Replacements in a nanobody against the small ubiquitin-related modifier of Erythranthe guttata

The target was a small ubiquitin-related modifier (SUMO), a member of a family of small proteins that cells attach to other proteins; the sequence shown may be one domain of it. Target sequence: MSTSGEEENQKPIAQPGYVNIKVNSQDGKQVFFRINRNTPLKKLMCAYRAKESLDNSIVFLFNGGRIRETHTPDKLEMKDGDEIDAMSNQIGGATSTDHA

The binder was a nanobody, a single antibody domain of 124 residues, numbered here sequentially along the chain, as is the target. Starting sequence: EVQLVESGGGLVRAGGSLRLSCAASLRNLDSDDYDMGWFRQDPGKEREFVAAISLGSGYTSYPDSVKGRFTISKDNARNAVYLQMNNLKPEDTAVYYCAVFEAVYPPSGRNDYWGQGTQVTVSS

Modelled complex:
């Protein structure tokens, strides 16, 4: 099951400027990333889409707010272990101004 | 695949300066996807992060132990980074390793690419 032979085990080396982020999919899968606090989150979103074979219809939420591609972990004040939700456009793109 | 060539280490008196250089062959790698930096290690001690610079954005980061004394910079034309070390102290004595690592790192936990290290010795 866990067959990685690396002894690192994500043990924290004092690396100011990086955070570990967990991306949750709607089906319950999680993908973990380590990202420089000043790297645009576009890089993470692109890496996630590529890894999961997804297209641009997916939106990413942090604390319920939509992440813009130019946001950085530092600008959003992300901390180690924070989570991003990857949602279908149906959640992030749906309008609530319908006349019903 | 990635080759790292380090230079600039040596012996210096406390209070002195050294400049480390690291040239990288980034063949088949998009520089926007990688950071470069330095780590250091004394015998019998844990590896310590020293400095990093994003090859895409140019953003730099340092731990408190070297802030204000060390400056990392890059030369995109040469695919090289430099570490200017000023006001060196005996506790800066270590083997300094250049590294190239992913800016957005999947949870594989693997080191990316490392140089062989260059010795820096700061005498009293």
């Amino acid at each position: 099951m866990s067959t990685s032979g690396e002894e690192e085990n994500q043990k924290p080396i004092a690396q100011p400027g990086y955070v570990n982020i967990k991306v949750n999919s709607q089906d319950g899968k999680q993908v973990f990333f380590r990202i420089n606090r000043n790297t645009p989150l576009k890089k993470l979103m692109c890496a996630y889409r590529a890894k999961e074979s997804l297209d641009n219809s997916i939106v990413f939420l942090f604390n319920g707010g939509r992440i813009r591609e130019t946001h950085t972990p530092d600008k959003l004040e992300m901390k180690d272990g924070d989570e991003i939700d990857a949602m279908s456009n149906q959640i992030g793109g749906a309008t609530s101004t319908d006349h019903a | 695949e990635v080759q790292l060539v380090e230079s600039g280490g040596g012996l210096v008196r406390a209070g002195g300066s050294l400049r480390l250089s690291c040239a990288a062959s980034l063949r088949n790698l998009d520089s926007d996807d990688y950071d470069m930096g330095w780590f250091r290690q004394d015998p019998g001690k844990e590896r310590e992060f020293v400095a990093a610079i994003s090859l895409g954005s140019g953003y730099t980061s340092y731990p408190d132990s070297v802030k204000g004394r060390f400056t990392i910079s890059k030369d995109n034309a040469r695919n090289a980074v430099y570490l200017q070390m000023n006001n060196l102290k005996p506790e800066d004595t270590a083997v300094y390793y250049c590294a190239v690592f992913e800016a957005v790192y999947p949870p594989s936990g693997r080191n990316d690419y490392w140089g062989q290290g260059t010795q820096v010795t700061v005498s009293s």

The site lay on one face of the target. Its centre was the strand Val31 to Asn36, with Tyr18 and Asn20 on the neighbouring strand. Lys43, Leu44 and Lys51 came from a helix, and loops supplied Met1, Lys11, Ile13 to Pro16, Asn38 and Thr39. The surface was therefore mixed: greasy and aromatic patches, polar side chains, and several positive charges.

In the starting design, the binder's CDR3 lay along the target's central strand. Ala103 and Tyr105 made backbone hydrogen bonds with the backbone of target Asn36 and Arg34, while Val104 sat against Phe33, Ile35, Lys43 and Leu44. Phe101 rested on Tyr18, and Pro107 on Phe32. From CDR1, Asp33 formed a salt bridge with Lys43, and Asp35 hydrogen-bonded to Tyr18 and Asn36. Tyr59 in CDR2 lay against Asn38, and framework Phe49 covered Gln15 and Pro16. All structures and effects described here are model predictions, plausible but not tested by experiment.

The first variant carried one replacement, Asn111 to Asp, near the end of CDR3. It was predicted to bind about as well as the starting design, which remained the incumbent. Neither the old side chain nor the new one held a steady contact with the target, so the added negative charge had no evident partner, which probably explains the flat result.

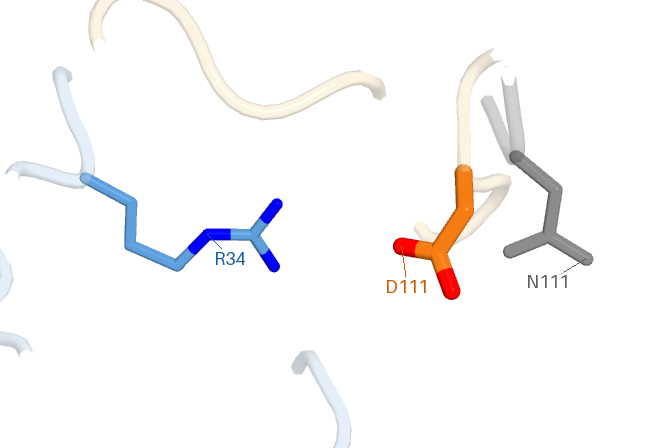
Close-up of Asn111 to Asp, with target Arg34 drawn; the old side chain is gray, the new one orange and the target's residue blue. Only one of the repeated predictions is pictured each time, with dashes for its possible hydrogen bonds; the text goes by what most predictions agree on, which may be fewer bonds.

Another variant combined Asp35 to Asn in CDR1 with Val104 to Ile in CDR3. It was predicted to bind worse than the incumbent, which was kept. Asp35 had hydrogen-bonded to target Tyr18 and Asn36, and Val104 had filled a space bordered by Phe33, Ile35, Lys43 and Leu44. The new contacts could not be read reliably. Asn is close to Asp in size but has no charge, and Ile is slightly larger than Val; either change may have contributed, and the pair cannot be separated.

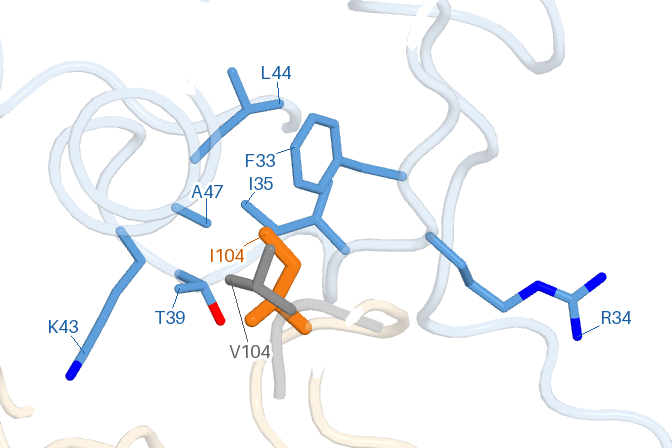
Close-up of Val104 to Ile, with target Phe33, Arg34, Ile35, Thr39, Lys43, Leu44 and Ala47 drawn.

Tyr105 to Gln was then tried alone, in the middle of CDR3. It was predicted to strengthen binding, and the variant became the incumbent. The backbone hydrogen bonds to the target's Arg34 were kept, as was the side chain's packing against that residue. What Gln added was a side-chain hydrogen bond to Arg34. A polar amide probably suits this charged neighbour better than an aromatic ring does.

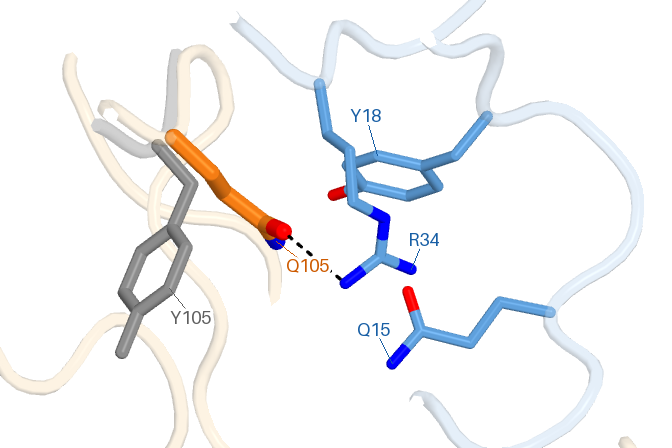
Close-up of Tyr105 to Gln, with target Gln15, Tyr18 and Arg34 drawn.

On this background, Asp32 to Lys in CDR1 was paired with Ser108 to Leu in CDR3. The modelled interaction got weaker, and the incumbent stood. Before the change, Asp32 had only a marginal contact with the target's Lys43, and Ser108 an equally slight one with Lys51. No dependable contacts were available for the variant. Lys at position 32 would place a positive charge in a region where the target is already positive, a likely disadvantage, though the share owed to Leu108 is unknown.

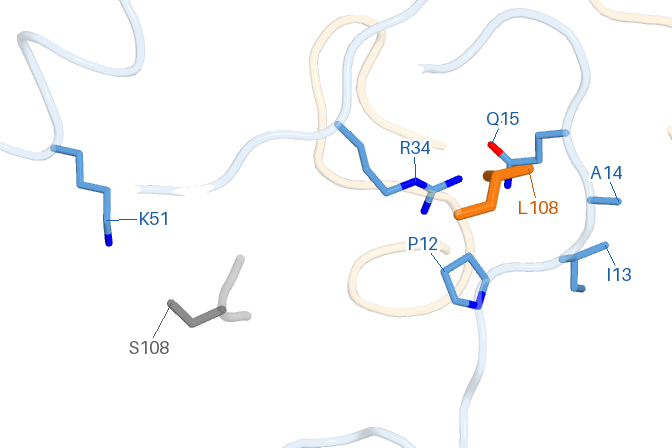
Close-up of Ser108 to Leu, the variant laid onto the earlier design's pose, with target Pro12, Ile13, Ala14, Gln15, Arg34 and Lys51 drawn.

The following variant joined Asp35 to Tyr with Ala103 to Gly. It was predicted to bind worse, so it was not carried forward. The incumbent's Asp35 hydrogen-bonded to Tyr18 and Asn36 of the target, and Ala103 paired with Asn36 through its backbone. The variant's position on the target was too uncertain to show what replaced these contacts. Tyr is much bulkier than Asp and uncharged, which may have cost the polar contacts at position 35, but Gly103 could also have played a part.

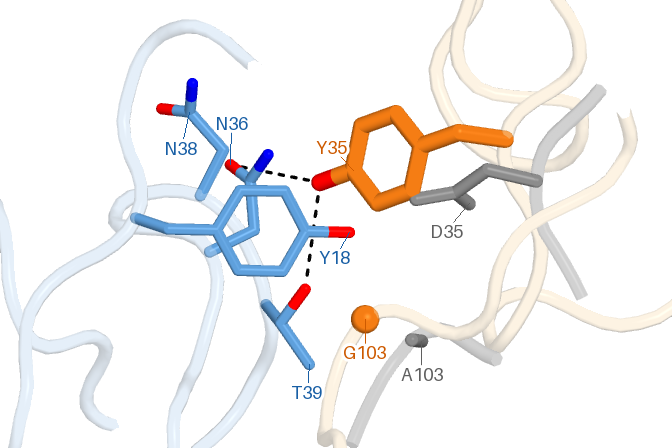
Close-up of Ala103 to Gly and Asp35 to Tyr, with target Tyr18, Asn36, Asn38 and Thr39 drawn.

Asp35 to Glu was tested together with Glu102 to Arg. This combination was predicted to weaken binding, and the incumbent was unchanged. Glu102 had held no steady contact with the target, whereas Asp35 was hydrogen-bonded to Tyr18 and Asn36. The new arrangement was not modelled with enough certainty to compare. Glu keeps the charge of Asp but is longer, so a poorer fit at position 35 is one possible reason; the reversal of charge at position 102 is another.

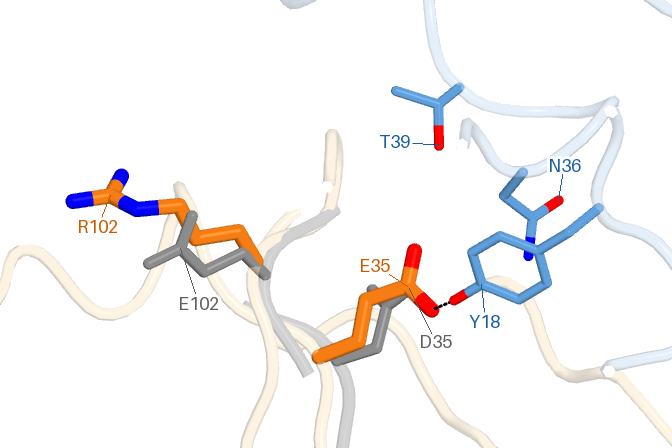
Close-up of Asp35 to Glu and Glu102 to Arg, with target Tyr18, Asn36 and Thr39 drawn.

A triple variant held Asp35 to Glu, Glu102 to Asp and Pro107 to Ala. It was predicted to bind far worse than the incumbent, which stayed in place. Pro107 had rested against the target's Phe32, and Ala offers a smaller nonpolar surface for that aromatic neighbour. This may have added to the loss, but the variant's contacts were not reliably placed, and the three replacements cannot be ranked.

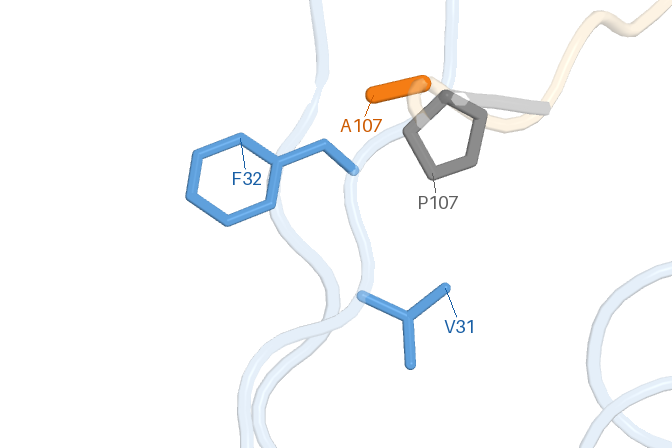
Close-up of Pro107 to Ala, with target Val31 and Phe32 drawn.

Asp33 to Trp, Asp35 to Tyr and Phe101 to His were introduced together. The result was a large predicted loss of binding, and the incumbent was retained. Three working contacts were altered at once: the salt bridge from Asp33 to the target's Lys43, the hydrogen bonds from Asp35 to Tyr18 and Asn36, and the packing of Phe101 on Tyr18. Trp and Tyr carry no negative charge to offer Lys43 or the polar pair, which plausibly hurt. No trustworthy view of the new contacts was obtained.

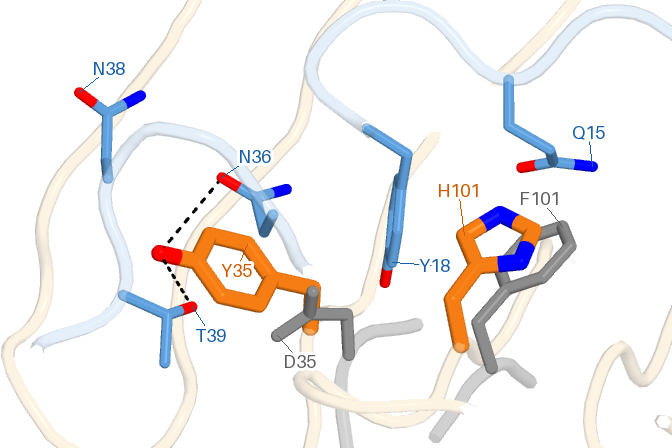
Close-up of Asp35 to Tyr and Phe101 to His, with target Gln15, Tyr18, Asn36, Asn38 and Thr39 drawn.

The next pair, both in CDR3, was Phe101 to Trp and Pro107 to Ile. It was predicted to bind better and became the incumbent. Trp101 kept the aromatic packing on the target's Tyr18 and added a hydrogen bond to it. Ile107 reached Asn20, Phe32 and Phe33, where Pro107 had touched only Phe32, and its backbone hydrogen-bonded with that of Phe32. The broader nonpolar contact and the extra hydrogen bonds probably helped, in proportions that remain unknown. One less favourable feature appeared: the binder's Arg110 now sat near the target's Arg34, like charge facing like.

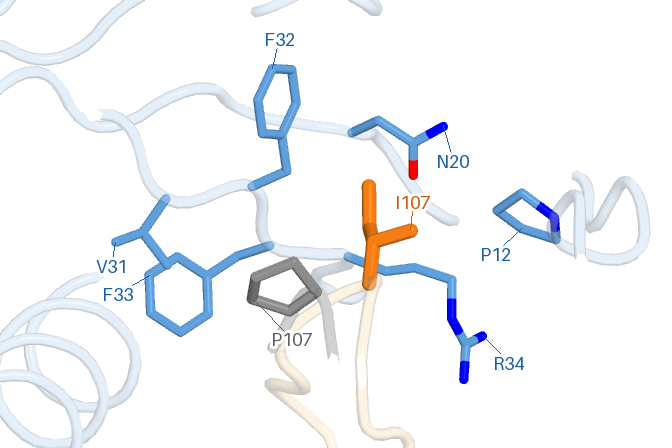
Close-up of Pro107 to Ile, with target Pro12, Asn20, Val31, Phe32, Phe33 and Arg34 drawn.

Ala103 to Val and Arg110 to Leu were then combined. The modelled interaction got stronger, and this variant replaced the incumbent. Val103 preserved the backbone pairing with the target's Asn36 and also packed on Thr39. Leu110 removed the positive charge near Arg34 and settled against Pro12, while the binder's unchanged Asp112 gained a salt bridge with Arg34. Relief of the charge repulsion is a reasonable explanation, alongside the larger side chain at position 103.

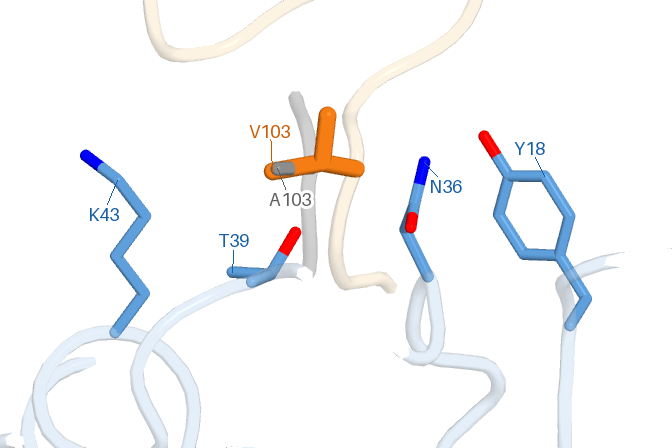
Close-up of Ala103 to Val, with target Tyr18, Asn36, Thr39 and Lys43 drawn.

Leu110 to Thr was examined by itself. It was predicted to bind worse, leaving the incumbent as it was. Thr110 had no steady contact in place of Leu110's packing on the target's Pro12. Two neighbouring contacts with Arg34 also disappeared, the side-chain hydrogen bond from Gln105 and the salt bridge from Asp112. Thr is smaller and more polar than Leu, so it probably covered this nonpolar spot less well.

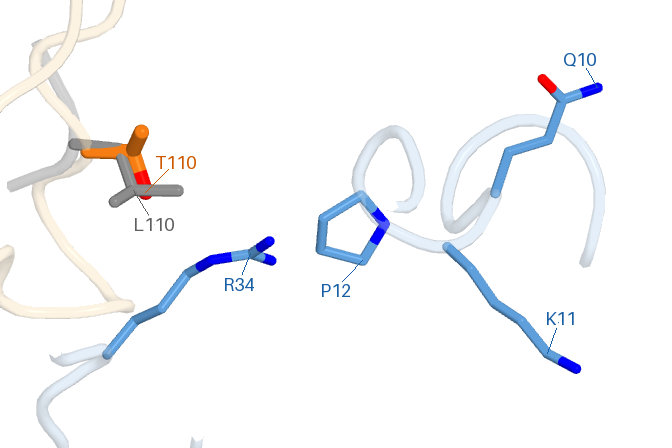
Close-up of Leu110 to Thr, with target Gln10, Lys11, Pro12 and Arg34 drawn.

Asp35 to Glu returned, this time with Val104 to Ile. The pair was predicted to weaken binding, and the incumbent was kept. Here the contacts could be read, and both new side chains kept the old partners: Glu35 still hydrogen-bonded to the target's Tyr18 and Asn36, and Ile104 still packed on Phe33, Ile35, Lys43 and Leu44. The losses were nearby, where Val103 no longer packed on Thr39 nor Pro106 on Lys51. The slightly larger side chains may have disturbed the surrounding fit.

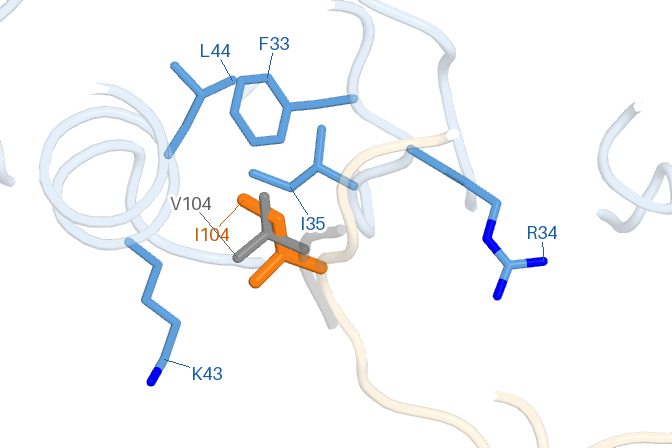
Close-up of Val104 to Ile, with target Phe33, Arg34, Ile35, Lys43 and Leu44 drawn.

Three replacements followed as a set: Ser31 to Leu in CDR1, and Glu102 to Pro and Asn111 to Glu in CDR3. The set was predicted to strengthen binding and was carried forward as the incumbent. None of the new side chains held a steady contact with the target. Elsewhere, Tyr59 gained a hydrogen bond to the target's Asn38, while Gln105 lost its side-chain hydrogen bond to Arg34 but kept the backbone pairing. These contacts do not clearly explain the gain, and no single replacement can be credited.

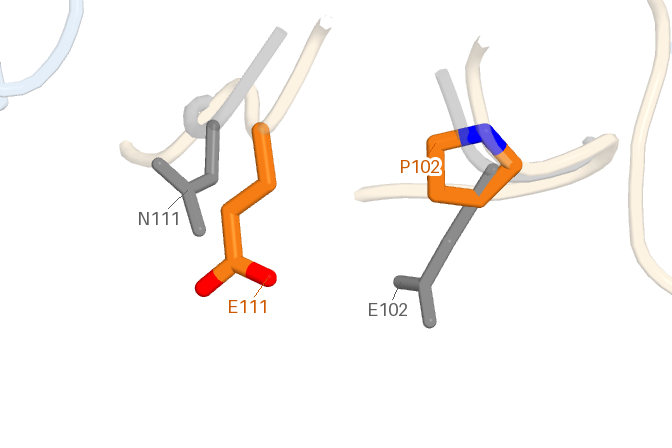
Close-up of Glu102 to Pro and Asn111 to Glu; no target residue is close enough to be drawn.

Met36 to Val, Ser54 to Gly and Asp112 to Val were combined in another variant. Predicted binding was essentially unchanged, so the incumbent remained. Ser54, in CDR2, had hydrogen-bonded to the target's Asn36, and Gly54 could not, having no side chain. Ser61 also lost its hydrogen bond to the backbone of Pro16, while Leu110 gained packing on Arg34. Met36 and Asp112 had no steady target contact in this incumbent, nor did their replacements. Small losses and gains may have balanced.

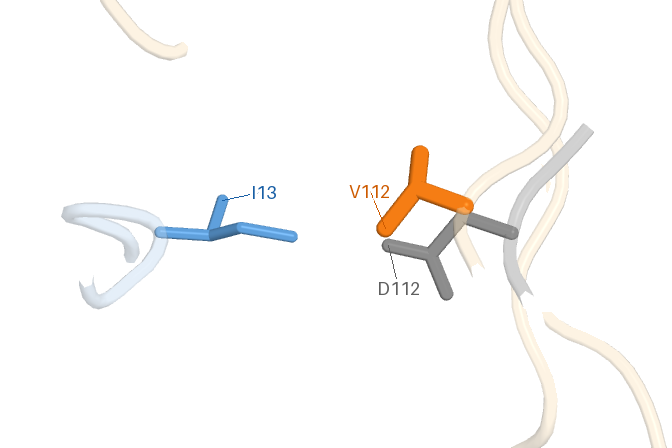
Close-up of Asp112 to Val, with target Ile13 drawn.

Ser54 to Gly was also tried alone. It too left predicted binding about level, and the incumbent was not replaced. The hydrogen bond to the target's Asn36 vanished, as did those from Tyr59 to Asn38 and from Ser61 to the backbone of Pro16; Trp101 gained packing on Gln15. The polar contact of Ser54 therefore seems to have contributed little on balance.

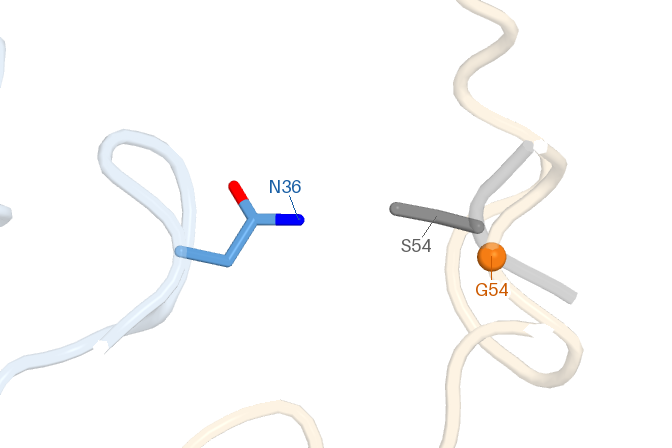
Close-up of Ser54 to Gly, with target Asn36 drawn.

Asp35 to Gly was paired with Leu110 to Phe. The variant was predicted to bind far worse, and the incumbent was kept. Gly35 could not supply the hydrogen bonds that Asp35 had made to the target's Tyr18 and Asn36. Phe110 had only a marginal contact with Arg34, as Leu110 had with Lys11. The whole binder shifted on the target, and Ser54 lost its hydrogen bond to Asn36. Loss of the Asp35 side chain is a likely factor, though the bulkier Phe110 may also have contributed.

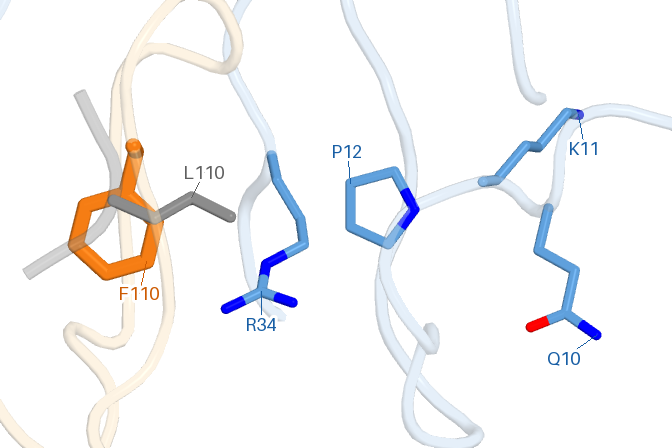
Close-up of Leu110 to Phe, with target Gln10, Lys11, Pro12 and Arg34 drawn.

The best design overall was thus the variant that introduced Leu31, Pro102 and Glu111, on top of Trp101, Val103, Gln105, Ile107 and Leu110. It was predicted to bind far better than the starting design, with moderate confidence in its modelled interface. Its sequence: EVQLVESGGGLVRAGGSLRLSCAASLRNLDLDDYDMGWFRQDPGKEREFVAAISLGSGYTSYPDSVKGRFTISKDNARNAVYLQMNNLKPEDTAVYYCAVWPVVQPISGLEDYWGQGTQVTVSS

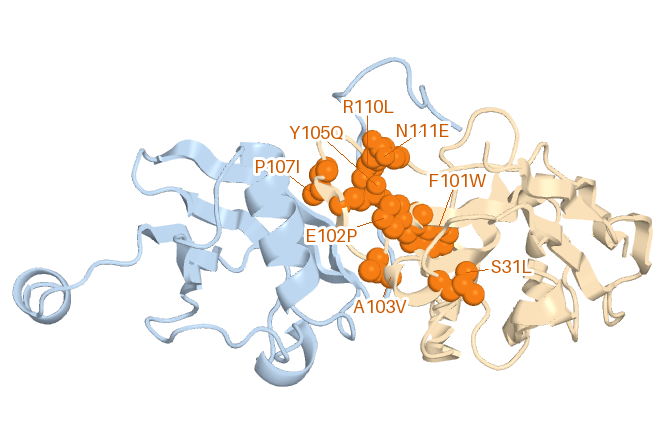
The whole final complex, with the target pale blue, the binder pale orange, and the side chains that differ from the starting design shown as orange spheres.

Taken together, the predictions favor a binder whose CDR3 runs along the target's strand from Phe32 to Asn36, with side chains matched to each neighbour. Position 101 suits a large aromatic group against Tyr18, and Trp was part of a gain. Position 103 accepted Val, while position 107 appeared to favor a broad nonpolar side chain such as Ile near Phe32 and Phe33; both came with partners. Gln at position 105, beside Arg34, has firmer support because it was tested alone. At position 110, Leu was favored over Thr in a direct comparison, and a positive charge near Arg34 is best avoided.

In CDR1, the predictions favor keeping Asp35 facing Tyr18 and Asn36: Asn, Tyr, Glu and Gly all appeared in weaker variants, though never alone. Asp33 opposite Lys43 also merits keeping, on thinner evidence. Val104 is a sensible choice in its nonpolar pocket, since Ile appeared only in weaker variants, each time beside a change at position 35. Ser54 looks replaceable by Gly. The benefit of Leu31, Pro102 and Glu111 is predicted only for the set, and its cause remains open.